# Changes to a minibinder against a TF-B3 domain-containing protein

The target was a TF-B3 domain-containing protein from Saliceae.

Target sequence: MTRRLFEKTLSKTDVEYRIRIPMESLSAFRIPEEEYSKKVDVFDIHCRRWSFRCSTRKNDPHPKLVLSSGWIRFVKEKRLKEGDQVIFSVSDKDGAEGLQFGIQARKRVKLFGQELWSDPL

Starting binder sequence: GLEAEIGLLVYDAVKELGINPEDVDQEVNEKNKDEIADVVYEKLKEVLKKHPGYDEKKDERKIVKMIKKFFEKLGLSEDNVYDLIYKIVDLMQ

In silico complex, binder last:
Amino acid sequence: MTRRLFEKTLSKTDVEYRIRIPMESLSAFRIPEEEYSKKVDVFDIHCRRWSFRCSTRKNDPHPKLVLSSGWIRFVKEKRLKEGDQVIFSVSDKDGAEGLQFGIQARKRVKLFGQELWSDPL
Amino acid sequence: GLEAEIGLLVYDAVKELGINPEDVDQEVNEKNKDEIADVVYEKLKEVLKKHPGYDEKKDERKIVKMIKKFFEKLGLSEDNVYDLIYKIVDLMQ
């Protein structure tokens, strides 16, 4: 069973440097709280593996969760721009530790004052 | 100019933290990336005071590109460069 973890419309900083993601993703990605950083494998709709470094700053009064290493390669490969959308998902393959993470991206299309989304990339 | 001062501040930040400039990529790790970014940003603020034609926010991309260039010249891996750059960008914003 596959479910969505979150969706995000990309900011300028998200496309240029790193993507800030919901803190709730920390437990979903199984990132050790004391380590503050871990590489996470995520698969796109073409089953290509992407490895993103997911991290947060130690002792930050306003903690933020970020994908950095690997993320910009994904942005460049999919030609993503500010205003495009990404959707992160998780599949439970065997119900124990067989979690598999997915990512898809969609281009923003503006028509008649509406924002619409392309087919997944 | 500004680019030369950016190069010096990147080098000085590494040295201030006791990191050997010849082994920077080997010595950068998850424990010291925040400190490196903090020291670089503090030095950047001092350098920009001398360059009123540059604005930290309006010229963010240009300034960050210079910093990235000198991290690369120090021999940092692409992953370590991306990790340090986003931390500096977050401090600038």
């Amino acid at each position: 069973m596959t479910r969505r973890l979150f969706e995000k419309t990309l900011s300028k900083t998200d496309v240029e440097y790193r993507i800030r993601i919901p803190m709730e993703s920390l437990s979903a990605f199984r990132i050790p709280e004391e380590e503050y950083s871990k590489k996470v494998d995520v698969f796109d709709i073409h089953c290509r593996r992407w490895s993103f470094r997911c991290s947060t700053r130690k002792n930050d009064p306003h903690p933020k969760l970020v994908l950095s290493s690997g993320w910009i390669r994904f942005v460049k490969e999919k030609r993503l721009k500010e205003g495009d959308q990404v959707i992160f998902s998780v599949s439970d393959k065997d119900g124990a530790e067989g979690l598999q993470f997915g990512i898809q991206a969609r281009k923003r299309v503006k028509l008649f004052g509406q924002e619409l989304w392309s087919d997944p990339l | 100019g500004l680019e030369a001062e950016i190069g010096l501040l990147v080098y000085d930040a590494v040295k201030e933290l006791g990191i050997n400039p010849e082994d920077v990529d080997q010595e950068v790790n998850e424990k010291n990336k925040d400190e490196i970014a903090d020291v670089v940003y503090e030095k950047l603020k001092e350098v920009l005071k001398k360059h009123p034609g540059y604005d930290e926010k309006k010229d963010e991309r240009k300034i960050v590109k210079m910093i990235k260039k000198f991290f690369e010249k120090l021999g940092l891996s692409e992953d370590n460069v991306y990790d340090l750059i986003y931390k500096i960008v977050d401090l600038m914003q």

All structures and outcomes described here were computed predictions, not measurements.

## Trial 1: Lys87Val

The binder received the change Lys87Val, in helix 4. The predicted outcome for binding was an improvement over the starting design. The lysine had made no steady contact with the target, whereas valine rested against target Arg57. The gain may have come from this packing, from removing a positive charge near an arginine, or both. Nearby, binder Tyr86 exchanged its hydrogen bond to target Ser55 for a packing contact. Val87 was carried forward.

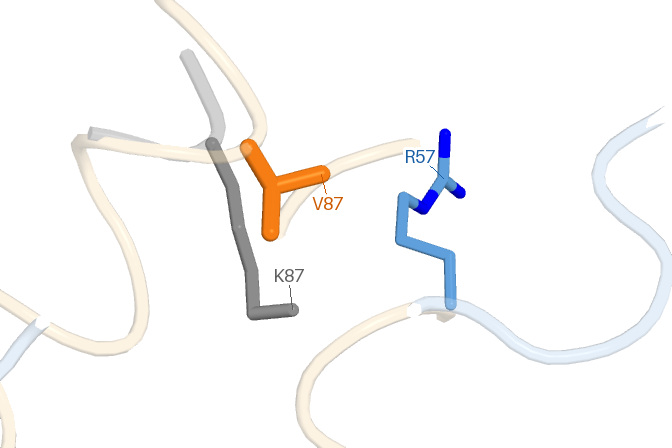
Lys87Val beside target Arg57, with the old side chain in gray, the new one in orange and the target in blue. Each close-up shows one of several predicted models, with close polar atoms joined by dashes; the description keeps to bonds found in a majority of the models.

## Trial 2: Arg61His

Arg61His, in binder helix 3, appeared to improve predicted binding. The arginine's salt bridge with target Glu16 gave way to a hydrogen bond from histidine to target Tyr17, and binder Tyr82 also settled against that tyrosine. A compact, largely neutral ring may have suited this patch better than a long, positive side chain. His61 joined Val87 in the best design so far.

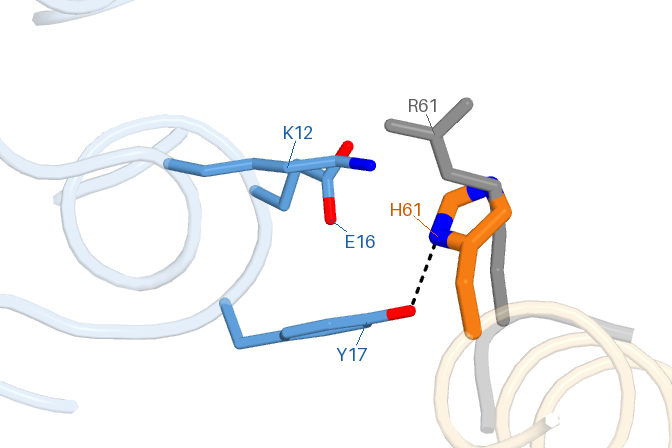
Arg61His with target Lys12, Glu16 and Tyr17.

## Trial 3: Lys33Tyr

The binder was changed by Lys33Tyr, in helix 2. What followed was an impairment of predicted binding. The lysine had sat close to target Arg53, another positive residue, while the tyrosine found no lasting partner. Relieving that repulsion might have been expected to help, so the contacts did not explain the decline. Lys33 was kept.

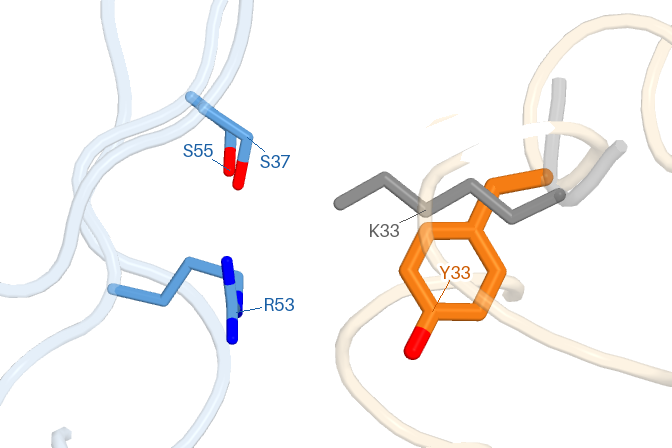
Lys33Tyr with target Ser37, Arg53 and Ser55.

## Trial 4: Tyr86Ser

Tyr86Ser was made in helix 4 of the binder, and the computed outcome was a decline in binding. The tyrosine had lain across target Arg18, Ser55, Val66 and Ser68, of which serine reached only Arg18. Losing the ring probably left this surface poorly covered, and a new hydrogen bond from binder Gln93 to target Arg18 did not make up for it. The change was dropped.

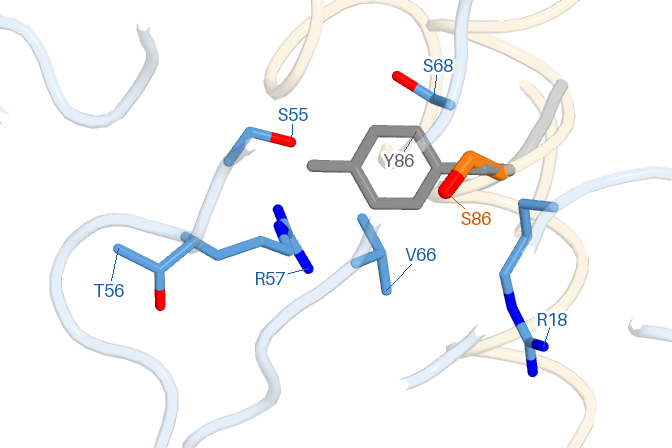
Tyr86Ser among target residues including Arg18, Ser55, Val66 and Ser68.

## Trial 5: Val64Gly

Val64Gly, in binder helix 3, appeared to strengthen modelled binding. Valine had leaned on target Tyr17, which glycine only grazed. However, binder His61 now packed against target Lys12 and Glu16, and its earlier hydrogen bond to Tyr17 was replaced by one from its backbone. Glycine usually destabilizes a helix, but removing the side chain here may have let helix 3 fit more closely against the target. Gly64 was carried forward with His61 and Val87.

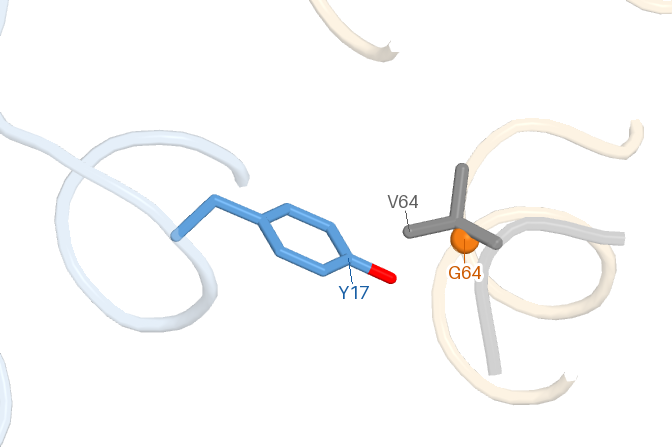
Val64Gly beside target Tyr17.

## Trial 6: Lys33Tyr

The binder, now carrying Gly64, was again changed by Lys33Tyr. Weaker predicted binding followed. This time neither residue at position 33 engaged the target consistently, while the salt bridge between binder Asp79 and target Lys39 disappeared. That loss had not accompanied the same change in trial 3, so it could not account for both declines. The lysine stayed.

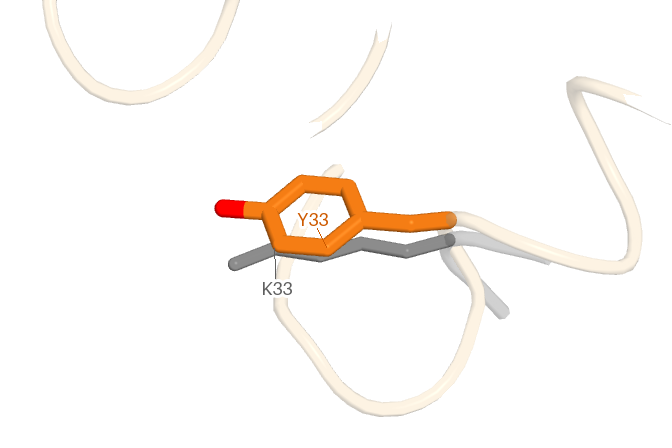
Lys33Tyr, with no target residue near enough to be drawn.

## Trial 7: Asp34Gln

The change Asp34Gln was made in binder helix 2. Predicted binding was about the same as for the best design so far. Aspartate had formed a salt bridge with target Arg57. Glutamine stayed against that arginine and hydrogen-bonded to it, as well as to the backbone of target Thr56 and Lys58. Binder Asp79 also gained a salt bridge with target Arg73. These additions may simply have offset the lost charge pair, and the change was not adopted.

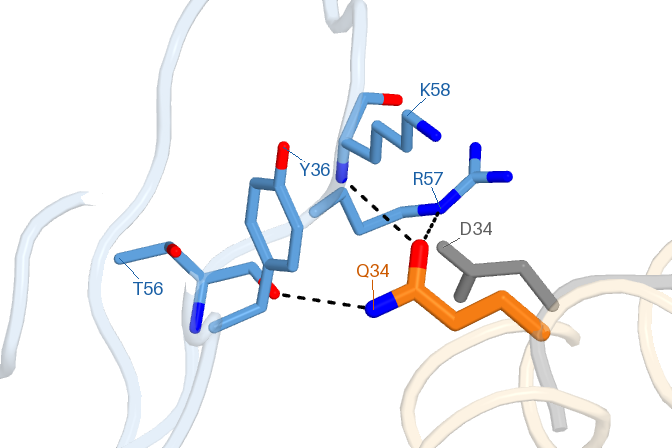
Asp34Gln with target Tyr36, Thr56, Arg57 and Lys58.

## Trial 8: Asp83Ile

Asp83Ile, in binder helix 4, appeared to impair predicted binding severely. The aspartate had held a polar network together, with a salt bridge to target Arg53 and hydrogen bonds to target Ser68 and Ser69, including the latter's backbone. Isoleucine, with no polar atoms in its side chain, merely lay against Arg53. Binder Asp79 also lost its pairing with target Lys39. New hydrogen bonds from helix 2 to the target backbone were apparently poor compensation, and Asp83 was retained.

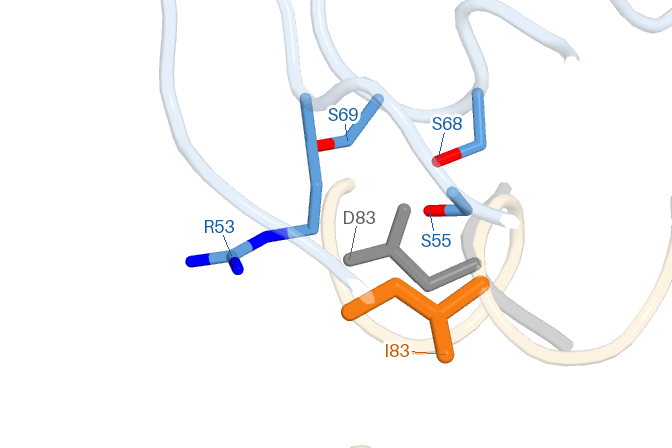
Asp83Ile with target Arg53, Ser55, Ser68 and Ser69.

## Trial 9: Glu60Leu

Helix 3 of the binder was changed by Glu60Leu, with no net effect on computed binding. The glutamate's hydrogen bond to target Thr13 was lost, and leucine only brushed target Tyr17. Elsewhere, binder Asp79 formed a salt bridge with target Arg73. Either the hydrogen bond contributed little or the gains balanced it. Glu60 remained.

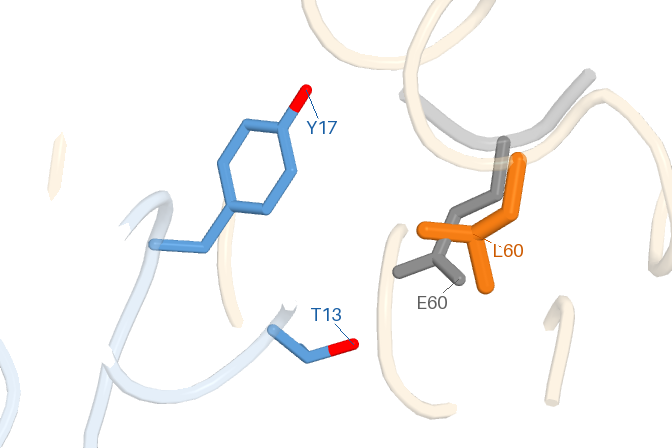
Glu60Leu with target Thr13 and Tyr17.

## Trial 10: Asp34Glu

The binder received Asp34Glu, in helix 2. The predicted outcome for binding was essentially no change. The longer acid preserved both the packing and the salt bridge with target Arg57, and it added a hydrogen bond to the backbone of target Lys58. Together with trial 7, this suggested that the position accepted various polar partners for Arg57 and gained little from extra backbone bonds. Asp34 was kept.

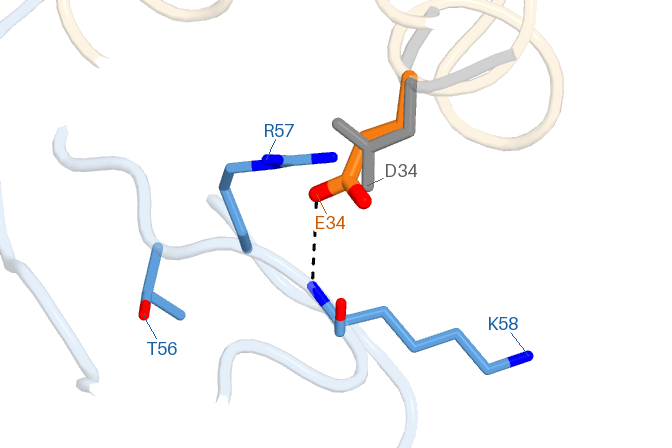
Asp34Glu with target Thr56, Arg57 and Lys58.

## Trial 11: Val89Leu

Val89Leu, in binder helix 4, appeared to weaken modelled binding greatly. Both side chains touched target Tyr17. Binder Asp83 stopped packing against target Ser69, while binder Asp79 and Asp90 gained contacts with target Arg73 and Lys64, respectively. The longer leucine may have nudged helix 4 out of position, although these modest shifts did not fully explain so large a decline. The change was discarded.

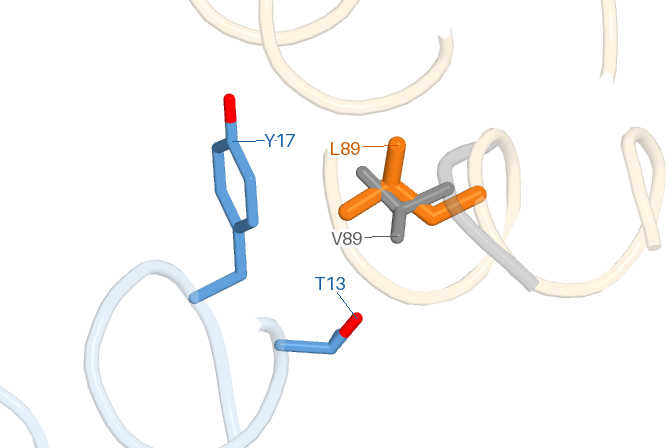
Val89Leu with target Thr13 and Tyr17.

## Trial 12: Val87Tyr

The binder was changed by Val87Tyr, in helix 4. What followed was a drop in predicted binding. Like valine, tyrosine rested against target Arg57, and it also hydrogen-bonded to it, so the contacts alone gave no reason for the drop. One possibility was that a compact side chain fitted here more easily than either a bulky ring or the original lysine. Val87 stayed.

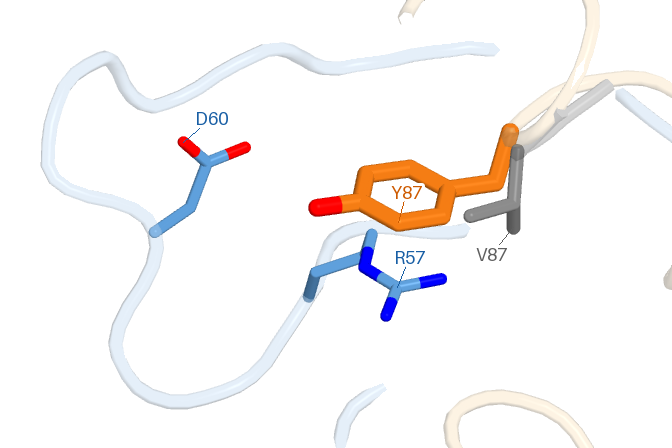
Val87Tyr with target Arg57 and Asp60.

## Trial 13: Glu30Ala

Glu30Ala was introduced in the binder loop before helix 2, and computed binding was little changed. Glutamate had made a hydrogen bond to target Ser37 and a salt bridge with target Arg53, and alanine kept neither. These contacts were apparently dispensable, perhaps because binder Asp83 also paired with Arg53. The best design so far retained Glu30.

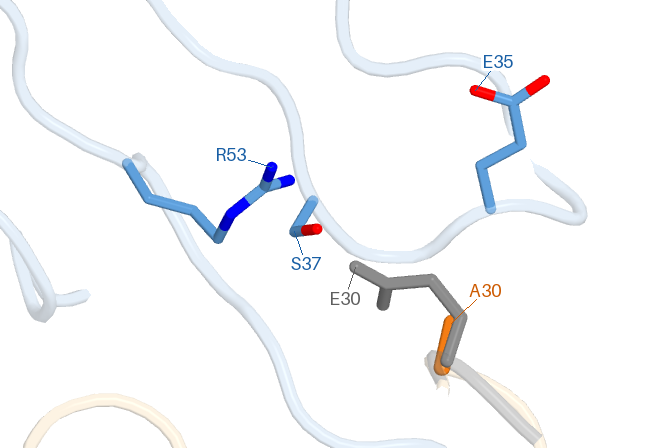
Glu30Ala with target Glu35, Ser37 and Arg53.

## Trial 14: Asp83Thr

Asp83Thr, in binder helix 4, appeared to reduce predicted binding sharply. Threonine maintained none of the aspartate's contacts with target Arg53, Ser68 and Ser69, and binder Asp79 and Tyr82 also lost their packing against Ser69. As in trial 8, helix 2 gained hydrogen bonds to the target backbone without rescuing the design. Polarity alone seemed insufficient, and the site probably needed the charge and shape of aspartate. The change was not kept.

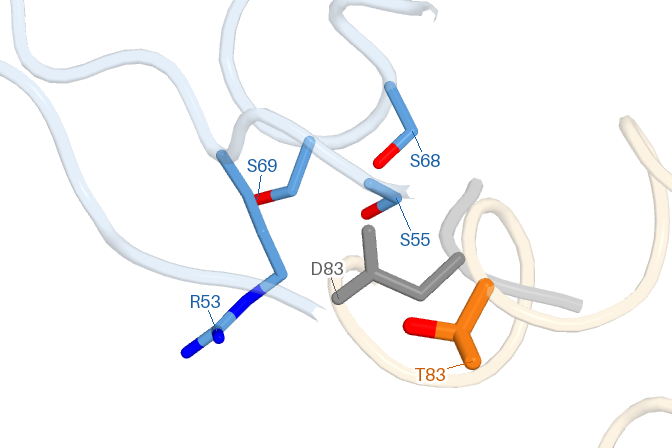
Asp83Thr with target Arg53, Ser55, Ser68 and Ser69.

## Trial 15: Leu84Val

Helix 4 of the binder was changed by Leu84Val. No net effect on predicted binding followed. Neither side chain made a persistent contact with the target, which probably explained the tolerance. Binder Asp79 gained a salt bridge with target Arg73, but as in trials 7 and 9, no overall benefit came with it. Leu84 was left in place.

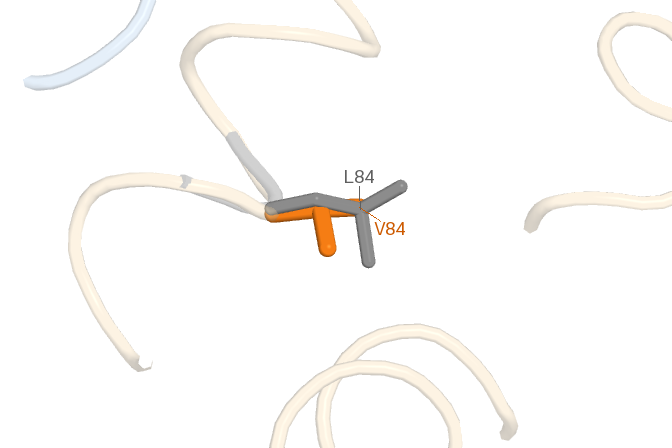
Leu84Val, with no target residue close enough to be shown.

## Trial 16: Val89Ala

The change Val89Ala was made in binder helix 4. The modelled outcome was a steep decline in binding. Alanine still touched target Tyr17, as valine had, but binder Tyr82 and Asp83 no longer packed against target Ser69. Since the larger leucine had also disturbed packing at Ser69, valine's size and branched shape may have been what seated the helix. Val89 was retained.

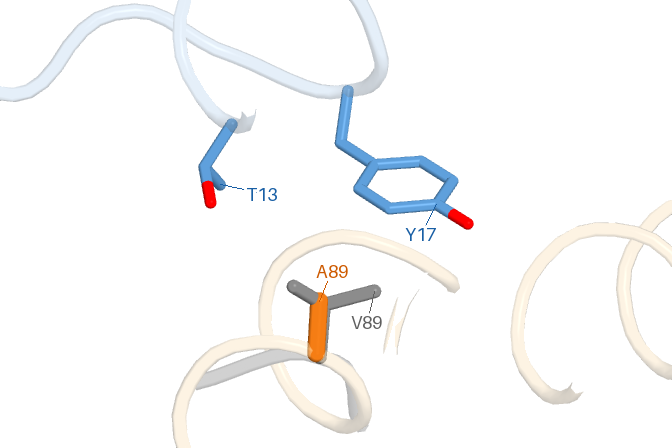
Val89Ala with target Thr13 and Tyr17.

## Trial 17: Tyr86Phe

Tyr86Phe, in binder helix 4, appeared to impair computed binding. Phenylalanine covered the same target residues as tyrosine, namely Arg18, Ser55, Val66 and Ser68, leaving the decline unexplained by the contacts. The hydroxyl may have suited these largely polar surroundings even without a steady hydrogen bond in the best design so far. Tyr86 was kept.

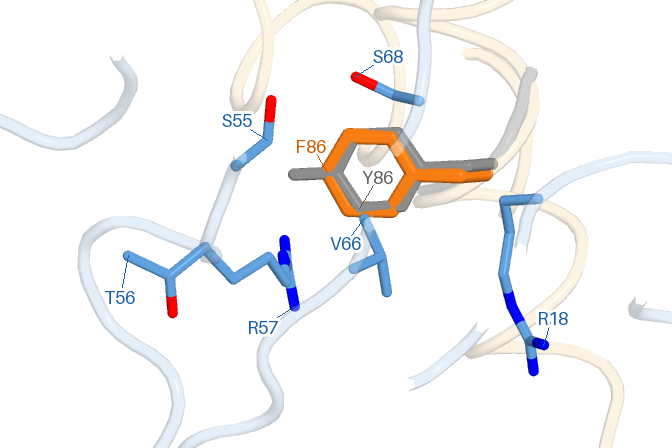
Tyr86Phe among target residues including Arg18, Ser55, Val66 and Ser68.

## The resulting design

The best design overall came from trial 5 and combined Arg61His, Val64Gly and Lys87Val. It was predicted to bind far better than the starting design, and its interface was modelled with confidence.

Final binder sequence: GLEAEIGLLVYDAVKELGINPEDVDQEVNEKNKDEIADVVYEKLKEVLKKHPGYDEKKDEHKIGKMIKKFFEKLGLSEDNVYDLIYVIVDLMQ

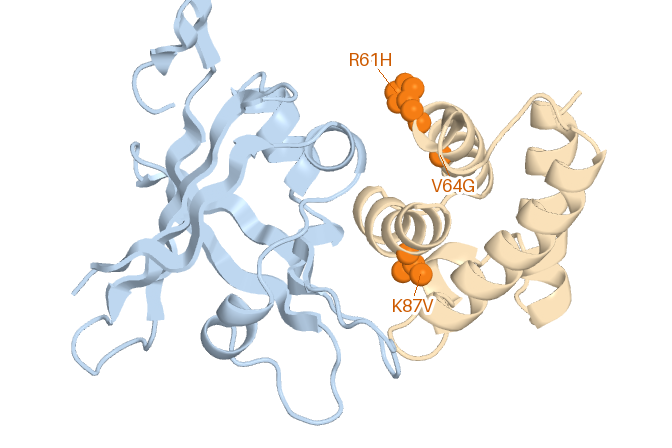
The whole final complex, with the target in pale blue, the binder in pale orange and the side chains that differ from the start as orange spheres.

## What this target wants from a binder

The predictions favored an interface carried by binder helix 4. Position 83 called for aspartate, bonded to target Arg53, Ser68 and Ser69, and position 89 for valine against target Tyr17. Tyrosine was preferred at binder position 86, apparently for both its ring and its hydroxyl, and a compact valine at 87 beside target Arg57. In helix 3, histidine at 61 and glycine at 64 were favored near target Tyr17.

Binder acids complemented the positive target surface, but they were not equally important. Glu30, Asp34 and Glu60 each gave up their charge at little predicted cost. Binder Asp38, Glu78, Asp79 and Asp90 formed salt bridges but were never changed, so their contribution remained untested.

Above all, the predictions argued against replacing binder Asp83 or making Val89 larger or smaller. They also disfavored trimming Tyr86 and placing tyrosine at binder position 33 or 87.